The target is an arsenate reductase from Alphaproteobacteria, possibly a single domain of the protein.

Target sequence: MEYSLIYYPKCSTCVKGLALLHEHGMKPQLINYMTEGLSETQIAQIGRMIGSVRAIIREKTAIEKGVELDQSDDALIAAIVSDLSLLQRPILIKVDEAIVGRPIEAMLALK

Starting nanobody sequence: QVQLVESGGGLVQAGGSLRLSCAASGRTSSLNASGWFRQAPGKEREFVAAILHNIGFTYYADSVKGRFTISRDNAKNTVYLQMNSLKPEDTAVYYCAARTDPTAERRTPEDYDYWGQGTQVTVSS

The predicted pose of the binder on its target:
Amino acid sequence: MEYSLIYYPKCSTCVKGLALLHEHGMKPQLINYMTEGLSETQIAQIGRMIGSVRAIIREKTAIEKGVELDQSDDALIAAIVSDLSLLQRPILIKVDEAIVGRPIEAMLALK
Amino acid sequence: QVQLVESGGGLVQAGGSLRLSCAASGRTSSLNASGWFRQAPGKEREFVAAILHNIGFTYYADSVKGRFTISRDNAKNTVYLQMNSLKPEDTAVYYCAARTDPTAERRTPEDYDYWGQGTQVTVSS
Repeated sequence: MEYSLIYYPKCSTCVKGLALLHEHGMKPQLINYMTEGLSETQIAQIGRMIGSVRAIIREKTAIEKGVELDQSDDALIAAIVSDLSLLQRPILIKVDEAIVGRPIEAMLALK
Repeated sequence: QVQLVESGGGLVQAGGSLRLSCAASGRTSSLNASGWFRQAPGKEREFVAAILHNIGFTYYADSVKGRFTISRDNAKNTVYLQMNSLKPEDTAVYYCAARTDPTAERRTPEDYDYWGQGTQVTVSS
């Protein structure tokens, strides 16, 4: 089973989430988006897989940075591309389905 | 074992196009990513482009973004590099690479397990 994990190694939820996935025999391809980057197309694709662009934004971080949360999806995607710290993580992707790992146990739904 | 065979290199005028192919054979189901690297004489091998096999995410070096496109045909186990608007500085031996390690970086040649023999691309002014 092929999985990809949008992941940041300095994020404790990501580290705990990856460990949980390994405990359940899941071995995702890691995407360290902070070093590798993500394009508008990729972020839009993640939003479509989850069904919400709003759900992939770290709301507290957006508020702290003065990013309006009630903007259009295109405007929100552009904001995330400009500042990847706005992206919620971890995100587990299985083919064309994705889920935000908050709580980390939610990702087991894609097993 | 995985074997990679590049094709499509050649001589082309500046502004022209070429399409490189990389056919993979062997135990290809274990591969997670493929990439293209290039090496000009006297220089280190440098990253050009990469593609993730499962979700199709693509990555490009800044020097080629907007001009080059990496793609993959799953049924043929073949990765392509479409090179448009070629410049003399694109002249190099182009190498196809593939990897199995899901945790390794995509831009670092040391993290790729399998390599093709290379194909020469020469762009004349």

The site comprises the target's N-terminal residues M1 to S4, the strand Q29–I31, helical T35 and E36, and a largely hydrophobic patch around L38, Q42, I46 and I93. Numbering is sequential along each chain, and all mutations are in the nanobody. All structures are computer-generated, and their effects on binding are predicted rather than measured.

## Round 1

I55T alters a CDR2 residue that packs on target S4, and E105A removes a CDR3 negative charge near target E36. The variant's predicted hold on the target is much weaker. No reliable pose emerges; the loss of hydrophobic bulk may outweigh any relief of repulsion.

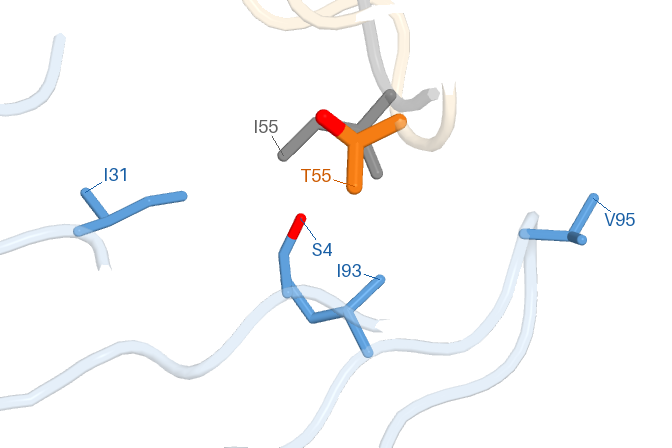
I55T near target S4, I31, I93 and V95, with the old side chain gray, the new one orange and target residues blue. Dashes in these pictures mark polar contacts in a single prediction; the text goes by what most predictions agree on, which may be fewer bonds.

## Round 2

L52F enlarges a CDR2 leucine resting on target Q29 and I31. R106Y replaces a CDR3 arginine that packs on target Q29, hydrogen-bonds to the L30 backbone and forms a salt bridge with E36. The pair is predicted to fall far behind the running best. Its placement is uncertain, plausibly because tyrosine cannot supply the charge or phenylalanine crowds the strand.

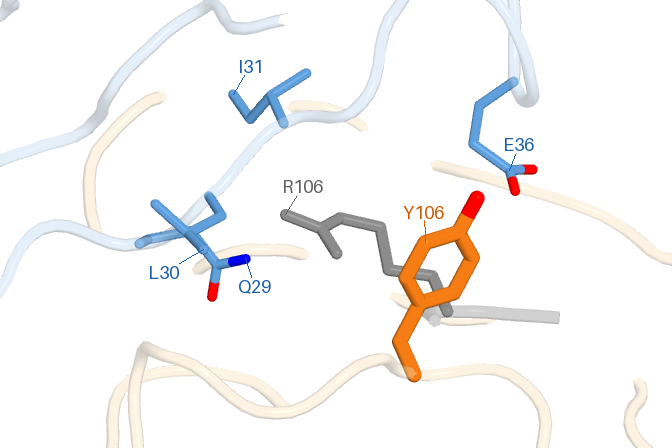
R106Y with target Q29, L30, I31 and E36.

## Round 3

In CDR2, N54D changes a hydrogen-bond partner of target S4, and F57L shrinks a side chain packed against target I31, L38, Q42 and I46. Scoring suggests much poorer binding. The complex cannot be modelled with confidence. Aspartate brings negative charge near target E2, and leucine probably covers less of the patch.

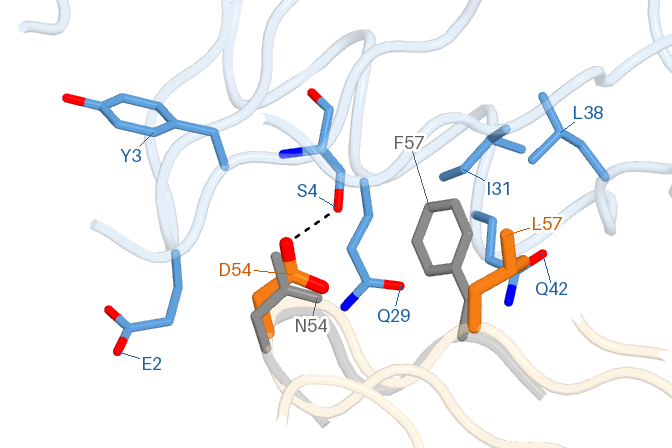
F57L and N54D with target E2, S4, I31, L38 and Q42.

## Round 4

Y59N removes a CDR2 ring lying against target E36. P102I replaces a CDR3 proline that packs on target Q29 and shares a backbone hydrogen bond with L30. The modelled hold is weaker. No dependable pose results, perhaps reflecting lost packing or a looser loop.

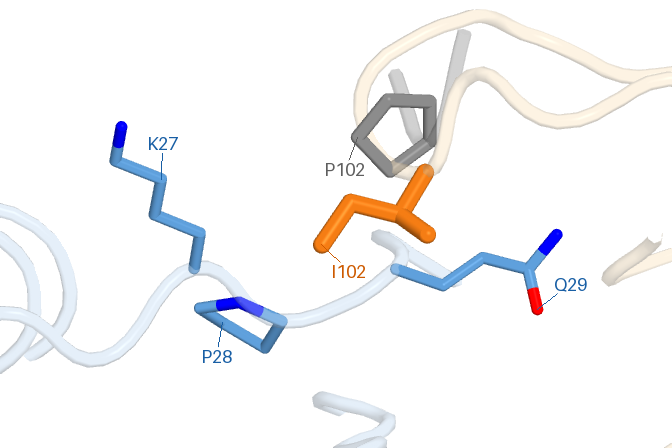
P102I with target K27, P28 and Q29.

## Round 5

T100S and T108R change CDR3 residues with no persistent target contact. The pair is predicted to outperform the running best by a wide margin, and both are carried forward. Neither new residue contacts the target steadily, but binder A104 now packs on target L30 and N32, while P102 and R106 lose packing on target Q29 and E36, respectively. An indirect change in loop shape is possible, though the contacts do not explain the gain.

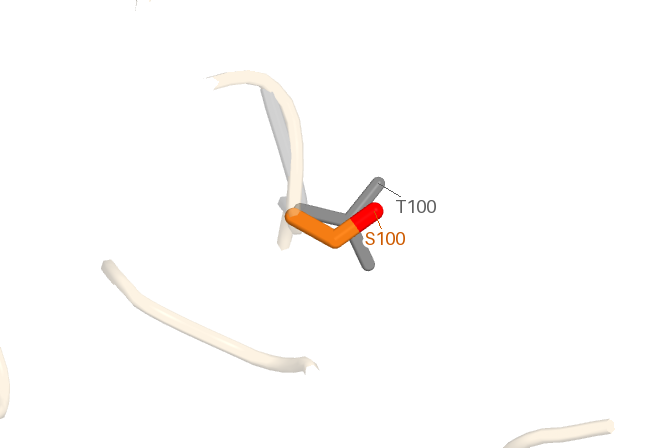
T100S, with no target residue close enough to draw.

## Round 6

N54D alters a residue now packing on target E2 and hydrogen-bonding to S4 and the Y3 backbone. R106L removes the side chain linked to target L30 and E36. Scoring points to much poorer binding. The pose is unresolved; neither replacement has a side-chain hydrogen-bond donor, a likely handicap at both positions.

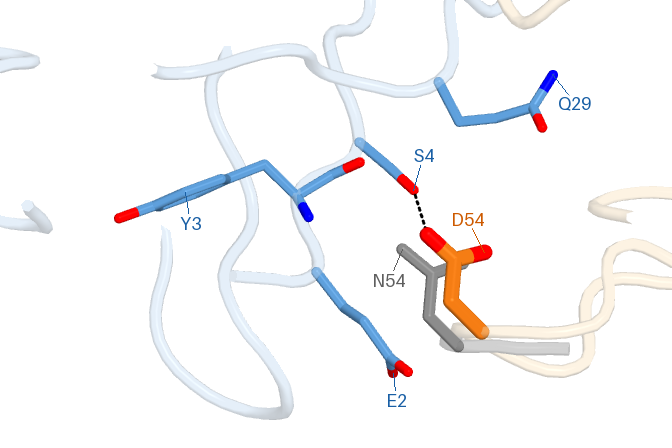
N54D with target E2, Y3, S4 and Q29.

## Round 7

N54L replaces the same link to target E2, Y3 and S4, and T58Y changes a CDR2 residue whose backbone bonds to target Q42. The predicted hold is weaker. Y58 keeps its bond, whereas L54 packs on target E2 and Y3 without hydrogen bonds, the likelier source of the loss.

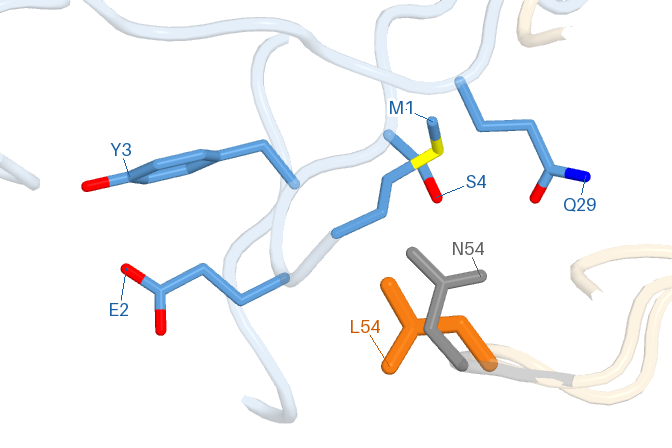
N54L with target M1 to S4 and Q29.

## Round 8

P102F and A104F put rings into CDR3, where proline pairs with the target L30 backbone and alanine packs on target L30 and N32. The variant is predicted to trail the running best by a large margin. No credible pose is found, and the rings may be too bulky this close to the strand.

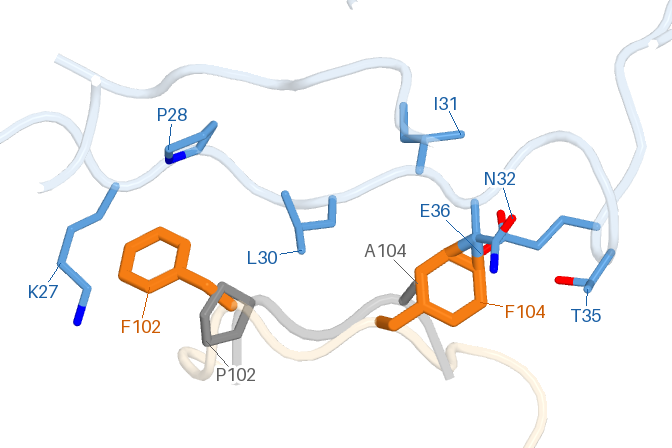
A104F and P102F with target K27, P28, L30, N32 and E36.

## Round 9

L52S shortens the side chain on target Q29 and I31, and R106H replaces the partner of target L30 and E36. Scoring suggests much poorer binding. S52 only grazes target Q29. H106 hydrogen-bonds to target Q29 and E36 but lacks the salt bridge and L30 bond. Binder N54 also loses target S4, and E105 sits near the like-charged target E36. The new contacts apparently cannot offset these costs.

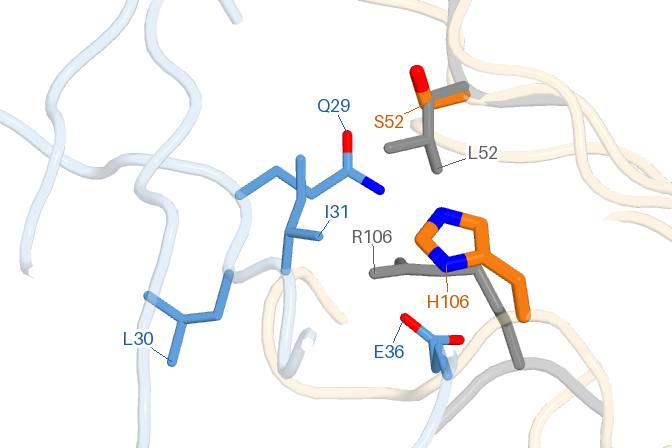
R106H and L52S with target Q29, L30, I31 and E36.

## Round 10

R99Q and E105Q neutralize CDR3 residues that lack steady target contact in the running best. The predicted hold is stronger, and both are retained. Q99 brushes target Q29, Q105 packs on target T35 and E36, and R106 gains a backbone bond to E36. Binder T103 gains packing on target L30 as A104 loses its contacts. Removing a negative charge may let the loop approach target E36, although neither mutation is tested alone.

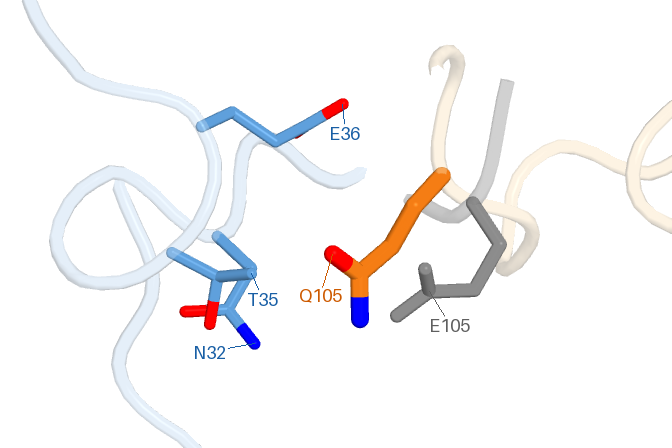
E105Q with target N32, T35 and E36.

## Round 11

L52V trims the side chain on target Q29 and I31, and T58Q changes the residue backbone-bonded to target Q42. The pair is predicted to roughly match the running best and is not kept. Q58 preserves the bond, while V52 makes only glancing contacts. Binder I55 gains a backbone bond to target Q45, perhaps offsetting losses that include F57's packing on target I31.

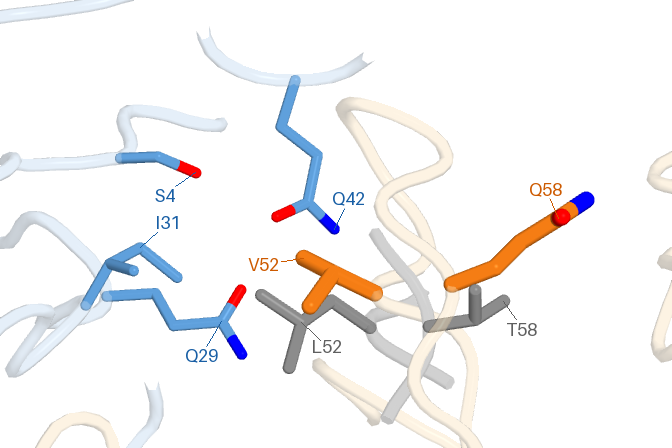
L52V and T58Q with target S4, Q29, I31 and Q42.

## Round 12

N32V replaces a CDR1 asparagine that packs on target M1 and Q29 and hydrogen-bonds to Q29. R107E reverses a CDR3 charge at the fringe of target E36. Scoring indicates poorer binding. V32 retains packing and a backbone bond with target Q29, E107 has no steady contact, and Q105 loses target E36. Added negative charge near that glutamate may be responsible.

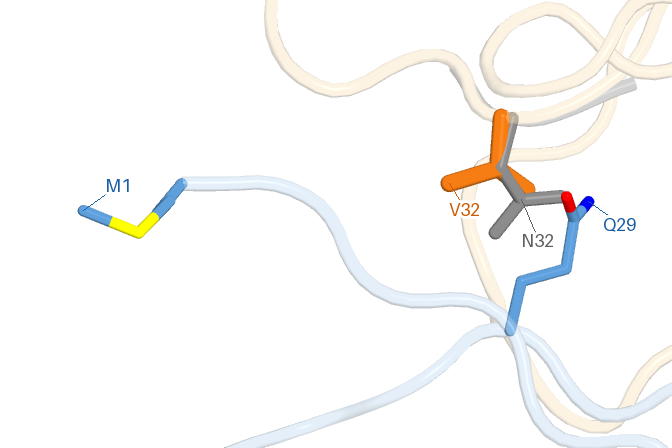
N32V with target M1 and Q29.

## Round 13

L52F adds bulk against target Q29 and I31, while F57A removes the ring on target I31, L38, Q42 and I46. The modelled hold is much weaker. No trustworthy pose remains; alanine probably leaves the patch uncovered, and F52 may also clash.

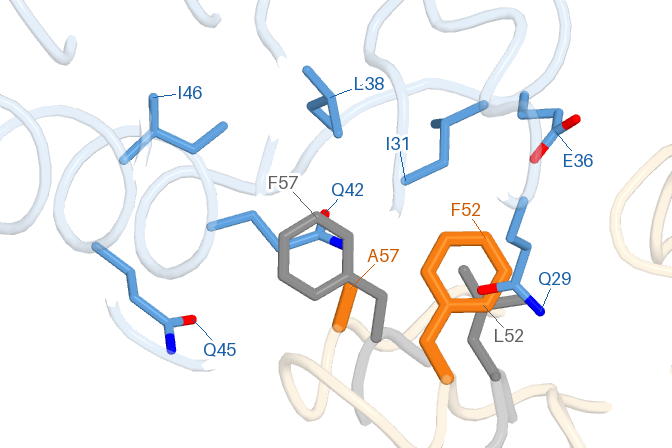
F57A and L52F with target Q29, I31, L38, Q42 and I46.

## Round 14

Q105E restores a charge to the residue packing on target T35 and E36, and R106Q neutralizes the partner of target L30 and E36. The variant is predicted to fall well below the running best. E105 hydrogen-bonds to target N32 but lies close to E36, and Q106 makes only faint contacts. Repulsion appears to replace attraction.

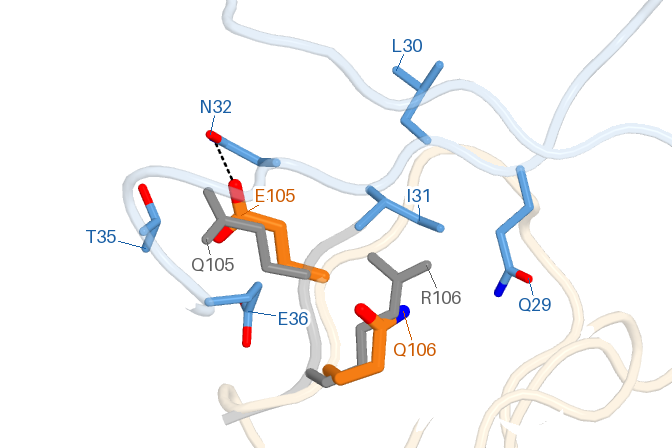
R106Q and Q105E with target Q29, L30, N32, T35 and E36.

## Round 15

N32Q lengthens the side chain against target M1 and Q29, and F57Y adds a hydroxyl to the ring on the hydrophobic patch. Scoring suggests much poorer binding. With no reliable pose the cause is unclear, but crowding at binder position 32 or burial of the hydroxyl could contribute.

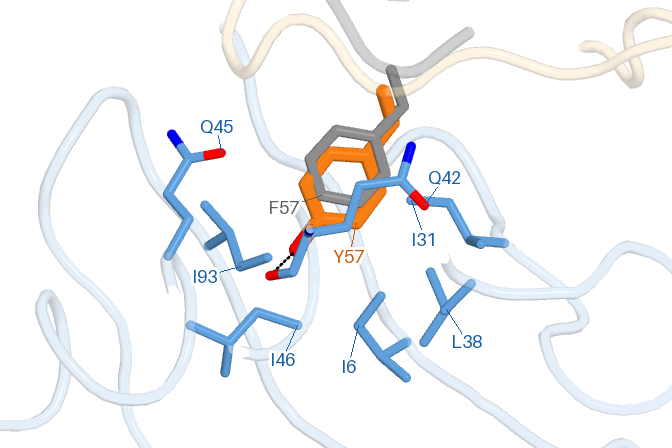
F57Y with target I6, I31, L38, Q42, I46 and I93.

## Round 16

I55M changes a residue now packed on target S4 and I93, and F57I replaces the ring on target I31, L38, Q42 and I46. The predicted hold is much weaker. The pose is again uncertain. Both replacements are hydrophobic, which suggests that shape also matters here.

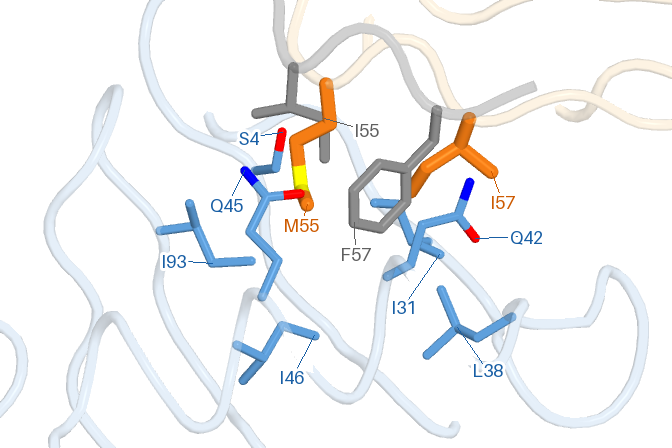
F57I and I55M with target S4, I31, L38, I46 and I93.

## Round 17

N32G removes the side chain contacting target M1 and Q29, and L52I shifts the branch point of the residue on target Q29 and I31. The pair is predicted to outperform the running best, and both are kept. G32 sits lightly against the target, I52 packs on target I31, and binder S29 gains a backbone hydrogen bond with target M1. Some packing by N54, T103 and Q105 is lost. Glycine may let CDR1 settle against the target's N-terminus, though its effect is not isolated.

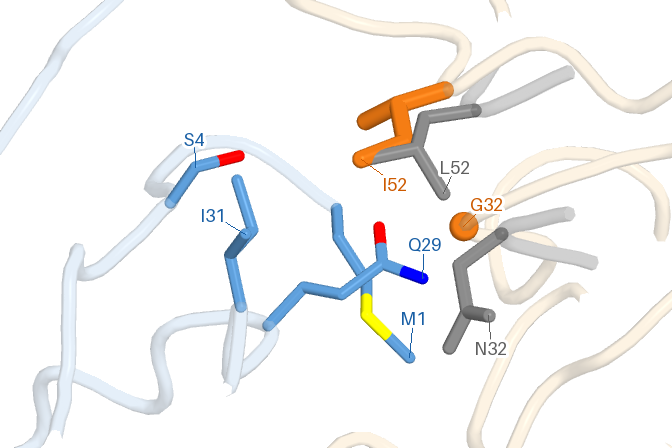
L52I and N32G with target M1, S4, Q29 and I31.

## What the predictions favor

The best design overall carries N32G, L52I, R99Q, T100S, E105Q and T108R. It has a confidently modelled interface and is predicted to bind far better than the starting nanobody.

Final sequence: QVQLVESGGGLVQAGGSLRLSCAASGRTSSLGASGWFRQAPGKEREFVAAIIHNIGFTYYADSVKGRFTISRDNAKNTVYLQMNSLKPEDTAVYYCAAQSDPTAQRRRPEDYDYWGQGTQVTVSS

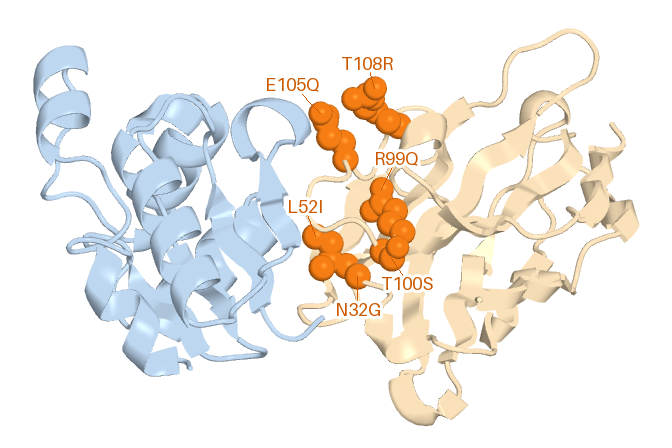
The final complex, with the target pale blue, the nanobody pale orange and side chains differing from the start as orange spheres.

Because mutations come in pairs, preferences at individual positions are inferred. In CDR2, the predictions favor phenylalanine at 57 against target L38, Q42 and I46, isoleucine at 55 against S4 and I93, and a medium aliphatic residue at 52 against I31. Asparagine at 54 supplies hydrogen bonds to target S4 and the N-terminal backbone. In CDR3, they favor arginine at 106, bridging target L30 and E36, with neutral glutamine at 105.

Backbone hydrogen bonds complete the interface: binder S29 and L31 to target M1, T58 to target Q42, and P102 to target L30. Glycine at 32 and proline at 102 may support this geometry. The predictions argue against acidic residues near target E2 or E36, rings at binder positions 52, 102 and 104, and replacing N54, F57 or R106.